The target is an anti-anti-sigma factor from Cytophagia.

Target sequence: MKFSIEKESLYTVFKLEEEKLDSTLSPELKSELVALQAQGVNNLILNLSATKYADSSGLSALLVGNRAYTENGGAFILSEVTAFVDKLLTISQLNNVLTVLATDEAAKDLILANSPEEEEE

Starting nanobody, numbered sequentially rather than by an antibody scheme: ELQLVESGGGLVQAGGSLTVSCAASGDTFRIRVMGWSRQAPGKERELVAEITSKGIIYYADTVKGRFTISRDNAKNTLYLQMNSLKPEDTAMYYCAAIRSVRRQFGRHWGQGTQVTVSG

Folding the sequences together gives this model.
């Protein structure tokens, strides 16, 4: 599985460098996302700019990643999602479950804005 | 619940200009990101522009230099100024917002406003 990673103190950017997110990739992606969370990565930005296709197995990997981070009080954000993948998220009604932003910079801004003092009501 | 209501769509001549707006009401607390997407007949919905509460802006390549996104955080209102309009810009334009609640993010959509570019 081809990817690049930018680790920072408050977030990690994981850029998937695969054109297809399908059953051939999904198990390895799930394993990597969970391993990063277990290593102390609390806020993950998954950049999908290279991914032009996904299927139900690929969408399952995204849901596994989302659960792993959000159930531990962190964030899981998809960035730079391509048109076909965005359509699949919409058709599958996952666009209300998964957080999707245009750019890594917007995702970093969202993570930083979601501080504990801004949570209180 | 958060409600988004778009307005300002209509028929405009090619080369013309139009501003669409989106008013947020109801649960407007912690709206972090707002944006415009569009869907032309027979095509996939595409992101047009996006702006964060801190002013980080994205434009799709197809609209750069012609469209300007802005938001009024005090009024919870989003704008899209569209200049040099082309027939290819004909689409239903949807407002979207992301707000945060307890470390979770929820995306909300408006019903859309039609923009038709003739000529």
């Amino acid at each position: 599985m081809k990817f690049s990673i930018e680790k920072e103190s408050l977030y990690t950017v994981f850029k998937l460098e695969e054109e297809k997110l399908d059953s051939t990739l999904s198990p390895e992606l799930k394993s990597e996302l969970v391993a990063l969370q277990a290593q102390g990565v609390n806020n993950l930005i998954l950049n999908l700019s290279a991914t032009k296709y996904a299927d139900s197995s690929g969408l399952s990997a995204l849901l596994v990643g989302n659960r792993a981070y959000t159930e531990n009080g962190g964030a899981f954000i998809l960035s730079e999602v391509t048109a076909f993948v965005d359509k699949l998220l919409t058709i599958s009604q996952l666009n209300n479950v998964l957080t999707v932003l245009a750019t890594d910079e917007a995702a970093k801004d969202l993570i930083l804005a979601n501080s504990p003092e801004e949570e209180e009501e | 619940e958060l409600q988004l209501v778009e307005s300002g769509g209509g028929l405009v001549q090619a080369g013309g200009s139009l501003t669409v707006s989106c008013a947020a009401s109801g649960d407007t607390f912690r709206i972090r990101v707002m944006g415009w997407s569009r869907q032309a007949p027979g095509k996939e919905r595409e992101l047009v522009a996006e702006i964060t509460s801190k002013g980080i802006i994205y434009y799709a390549d197809t609209v750069k230099g012609r469209f300007t996104i802005s938001r009024d955080n005090a009024k919870n209102t989003l704008y899209l100024q569209m200049n040099s309009l082309k027939p290819e810009d004909t689409a239903m334009y949807y407002c979207a917002a992301i707000r945060s609640v307890r470390r979770q993010f929820g995306r909300h959509w408006g019903q859309g406003t039609q923009v038709t570019v003739s000529g």

Every structure and binding outcome here is predicted by computation, and none is measured.

What happens when the nanobody's CDR3 takes the mutations R103A and F105L?

The candidate is predicted to bind more weakly, so the starting design remains the parent. A103 loses arginine's hydrogen bond to the target's G73 backbone. F105 lies against target A75, I77, T99, L110 and N114, whereas leucine keeps only T99 and L110. Either loss could be responsible.

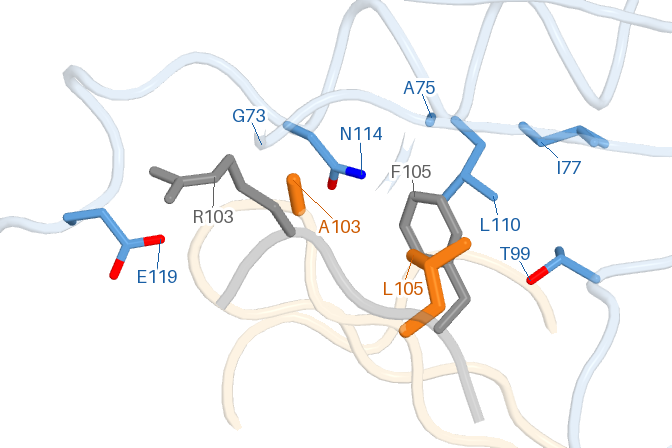
R103A and F105L near target G73, I77 and L110, with old side chains gray, new ones orange and target residues blue. Throughout, dashed lines are the polar contacts of just the one model drawn; the text goes by what most predictions agree on, which may be fewer bonds.

How do R30N and R32F in CDR1 fare?

They come out behind in the prediction. N30 gives up a hydrogen bond to the target's E118 backbone. F32 still meets target L110 and A113 and adds N114, but an uncharged ring cannot keep the salt bridge to E118.

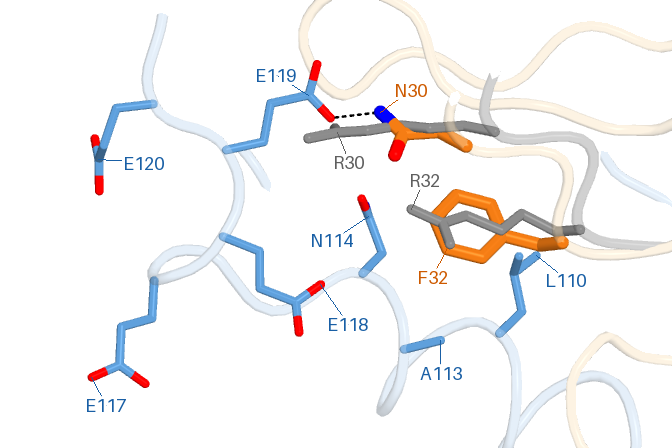
R30N and R32F beside target L110, A113 and E118.

What follows from combining R32V, Y58Q and R107F, one in each CDR?

Binding is predicted to be far weaker, and the nanobody cannot be placed reliably. In the parent, R32 pairs with target E118, Y58 rests on A102 and T103, and R107 hydrogen-bonds to the V100 backbone. Which mutation matters most is unresolved.

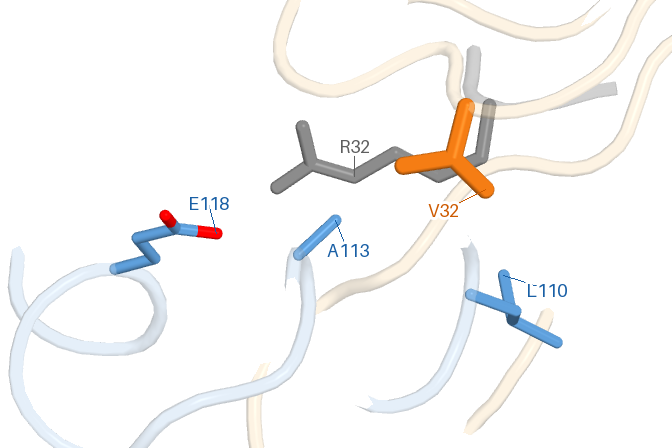
R32V with target L110, A113 and E118.

What does R103L do alone in CDR3?

Predicted binding is about unchanged, and the parent stays. Leucine trades contacts with target G73 and E119, including the G73 hydrogen bond, for packing against G74 and N114, which may compensate.

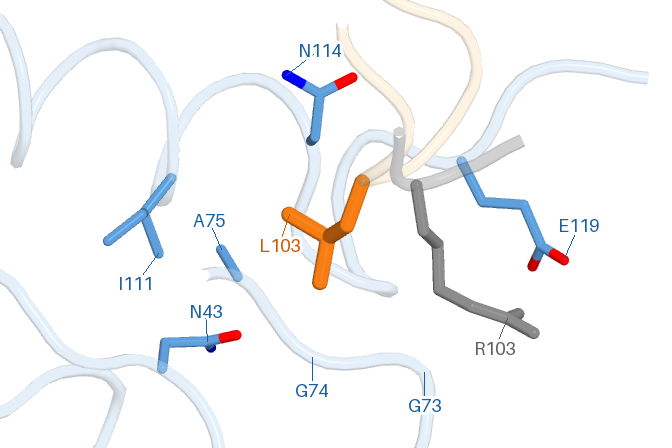
R103L among target G73, G74, N114 and E119.

How does a candidate with V33I in CDR1 and S100V in CDR3 compare?

It falls behind in the prediction. I33 keeps target L101 and reaches L110, while position 100 only grazes N114 either way. Elsewhere, binder R30, E50 and R103 lose interactions, so the added bulk may disturb the fit.

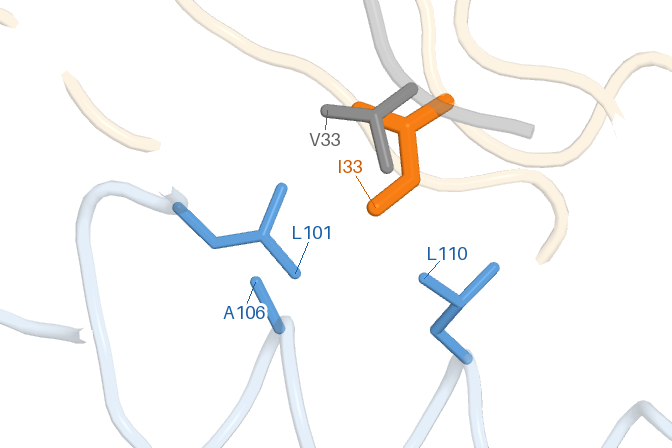
V33I near target L101, A106 and L110.

What is the effect of F29N and R30H in CDR1?

The prediction is roughly level, and neither mutation is kept. N29 loses the contact with target E121, and H30 merely brushes E118 and E119, without arginine's hydrogen bond. These contacts with the target's acidic tail appear to contribute little.

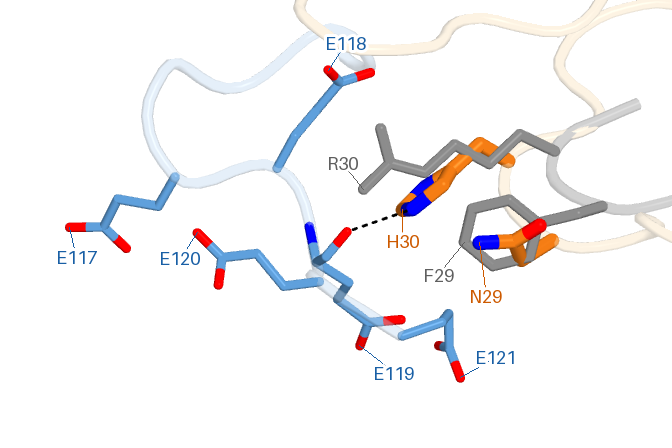
F29N and R30H along target E117 to E121.

What about E50W in CDR2?

It is predicted to impair binding severely, leaving no dependable bound arrangement. The parent's E50 fits against target L101 and A102 and hydrogen-bonds to the A102 backbone. Tryptophan probably is too bulky here, and it lacks glutamate's hydrogen-bond acceptors.

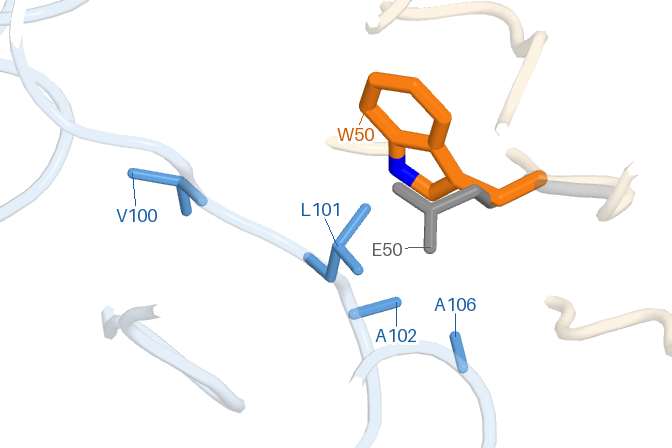
E50W laid onto the parent's pose, with target V100, L101 and A102.

Where do E50L and K54R, both in CDR2, leave the design?

They leave it far behind in the prediction, with its placement uncertain. Leucine's side chain cannot hydrogen-bond to target A102, whereas arginine could in principle preserve lysine's salt bridge to D109. That makes E50L the likelier cause, though it is not tested alone.

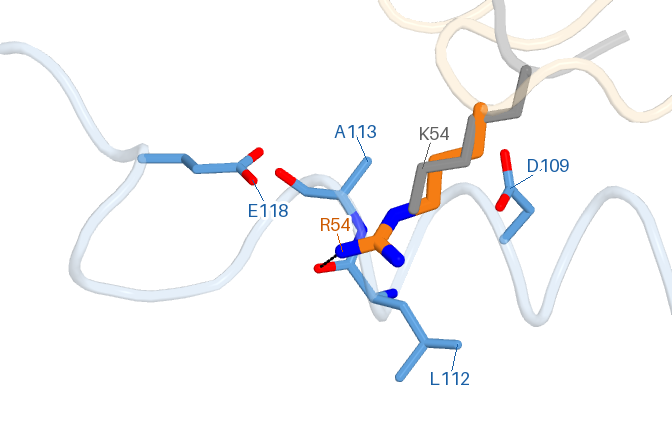
K54R near target D109, L112 and A113.

How does the prediction respond to R32Y, Y58M and F105Q across the three CDRs?

The candidate is predicted to bind much more weakly, and no trustworthy complex emerges. The mutations remove the charge that pairs with target E118, the ring over A102 and T103, and the ring against I77 and L110. Their effects cannot be separated.

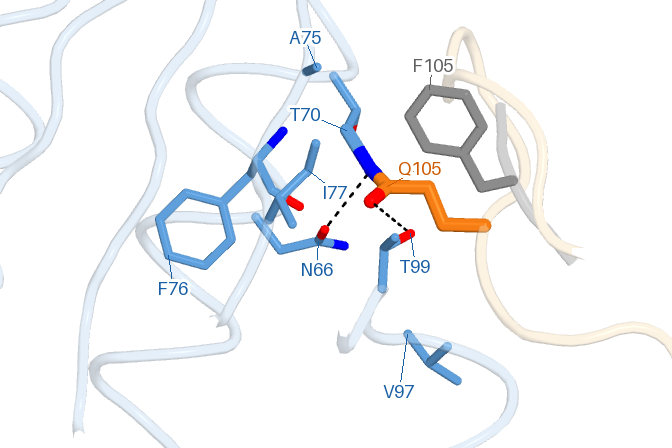
F105Q with target A75, I77 and T99.

What does R32F in CDR1 do by itself?

It impairs predicted binding. Arginine lies along target L110 and A113 and pairs with E118, but phenylalanine here holds no lasting contact. Despite some new contacts elsewhere, the site seems to prefer a long, flexible side chain with a polar tip.

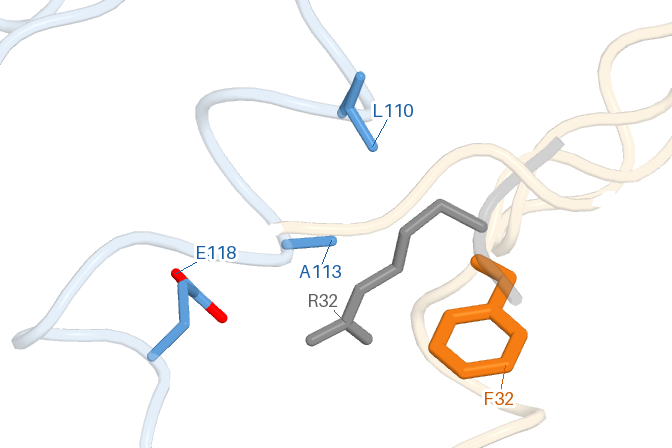
R32F beside target L110, A113 and E118.

How does I56T in CDR2 fare?

This candidate is predicted to bind more tightly and becomes the parent. Isoleucine sits against two acidic target residues, E105 and D109. Threonine keeps the E105 contact and hydrogen-bonds to D109, which plausibly suits this polar helix face better. Binder R32 and K54 lose their salt bridges, while R30 gains one with target E119.

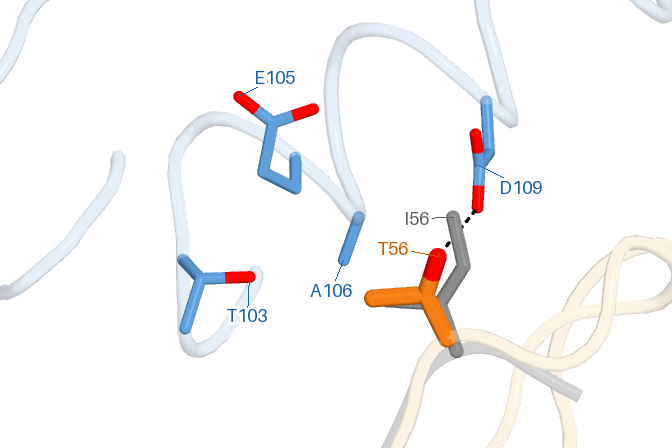
I56T next to target E105 and D109.

What happens with T52L, nearby in CDR2?

The candidate comes out far behind in the prediction. Leucine still touches target A106 and D109 but loses threonine's hydrogen bond to D109. A larger, nonpolar group probably fits poorly against that carboxylate.

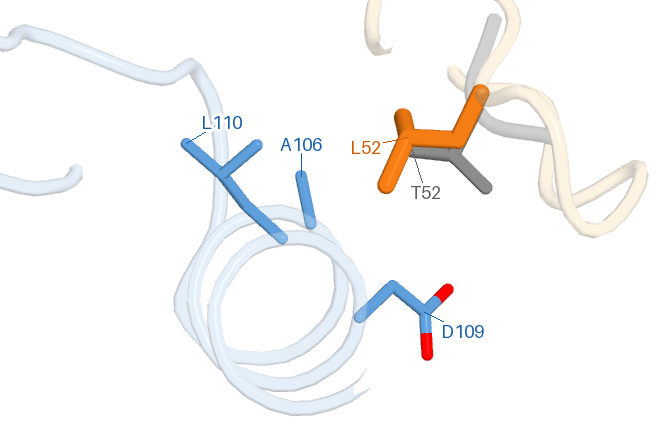
T52L with target A106, D109 and L110.

What comes of pairing S100A with R103L in CDR3?

The pair is predicted to improve binding, and both mutations join I56T in the parent. A100 gives up serine's hydrogen bond to target N114, and binder R32 gains one to that residue. Position 103 moves from target P116 to G74, A75 and N114. Since R103L alone is neutral in the starting design, the gain may depend on S100A or the I56T background.

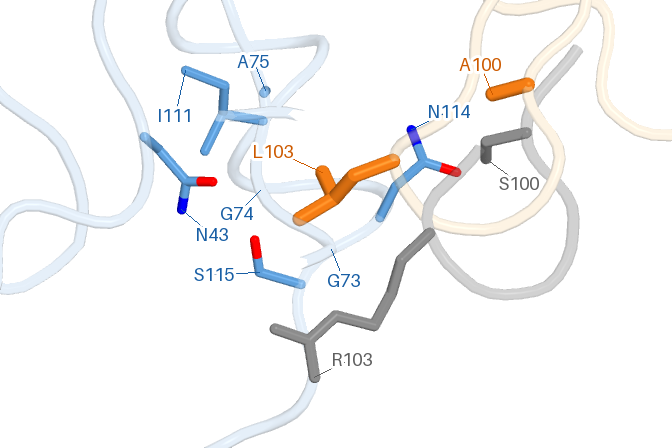
S100A and R103L near target G74, A75 and N114.

How does K54R in CDR2 perform alongside R102G and Q104R in CDR3?

The candidate is predicted to bind more weakly and is set aside. R54 forms salt bridges with target D109 and E118, but positions 102 and 104 lose their faint contacts. Binder L103 also comes away from target G74, A75 and N114, suggesting that a shifted CDR3 outweighs the new charge pairs.

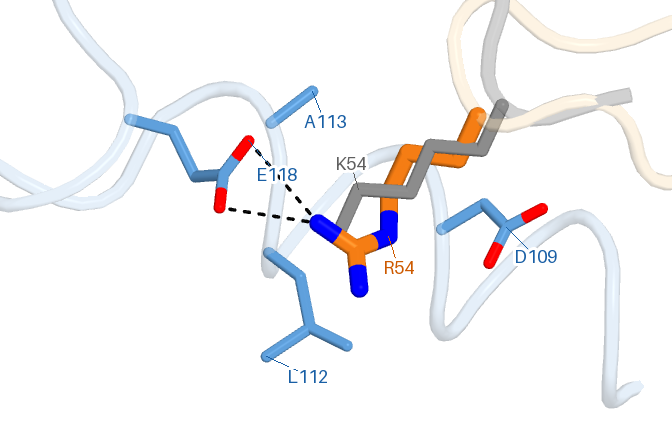
K54R with target D109, L112 and E118.

What does Y58F in CDR2 change?

Predicted binding holds about steady, and the parent keeps tyrosine. Both rings rest on target A102 and T103, so the hydroxyl appears dispensable.

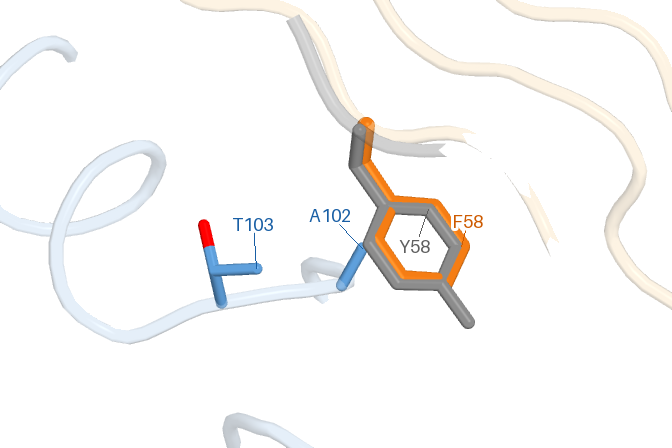
Y58F beside target A102 and T103.

What results when K54R in CDR2 comes with R99T and G106T in CDR3?

This candidate comes out ahead in the prediction, and all three mutations are carried forward. Lysine touches target D109 and A113, while arginine touches D109 and L112 and makes a salt bridge to D109. Positions 99 and 106 have no stable target contact before or after, though they might shape the loop. No single mutation can be credited.

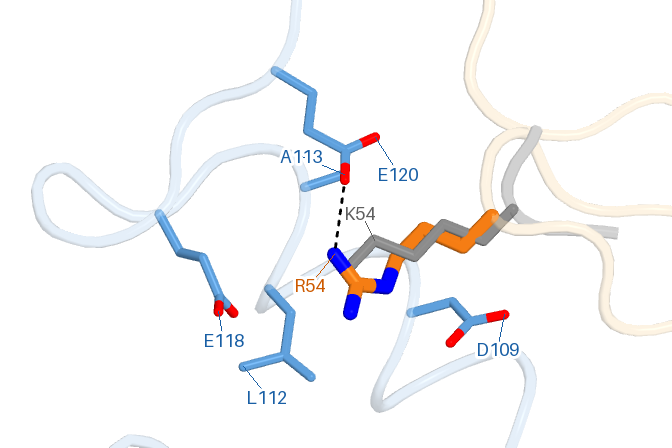
K54R among target D109, L112 and A113.

How do F29N and M34G in CDR1 fare with Q104I in CDR3?

They make little difference to predicted binding, and the parent stands. Positions 29 and 34 have no persistent target contact in either design, and I104 loses only glancing contacts with target T70, G73 and G74.

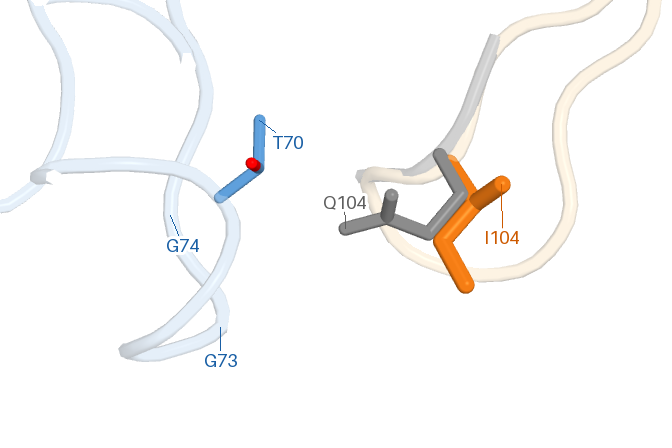
Q104I near target T70, G73 and G74.

The best design carries K54R, I56T, R99T, S100A, R103L and G106T, and is predicted to bind far more tightly than the start.

Its sequence: ELQLVESGGGLVQAGGSLTVSCAASGDTFRIRVMGWSRQAPGKERELVAEITSRGTIYYADTVKGRFTISRDNAKNTLYLQMNSLKPEDTAMYYCAAITAVRLQFTRHWGQGTQVTVSG

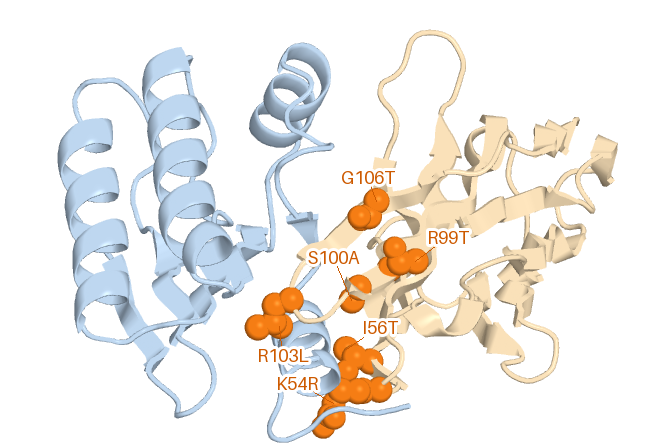
The whole final complex, with the target pale blue, the binder pale orange and side chains that differ from the start as orange spheres.

The predictions favor a binder that surrounds target D109 with polar partners: threonines at 52 and 56 for hydrogen bonds, and a positive side chain at 54. Along target V100 to T103, they favor binder E50 and R107 bonding to the backbone, V33 and I98 against L101, and an aromatic ring at 58. In CDR3, F105 covers the largely nonpolar target patch of A75, I77, T99 and L110, with L103 alongside. Binder R32 supplies both packing and a hydrogen bond to target N114.

The predictions disfavor bulky nonpolar residues at binder positions 50 and 52, and phenylalanine at 32. Candidates that replace F105 also fall behind, though always with other mutations present. Contacts from binder positions 29 and 30 to the target's acidic tail look optional, and extra salt bridges do not ensure tighter predicted binding when CDR3 packing is lost.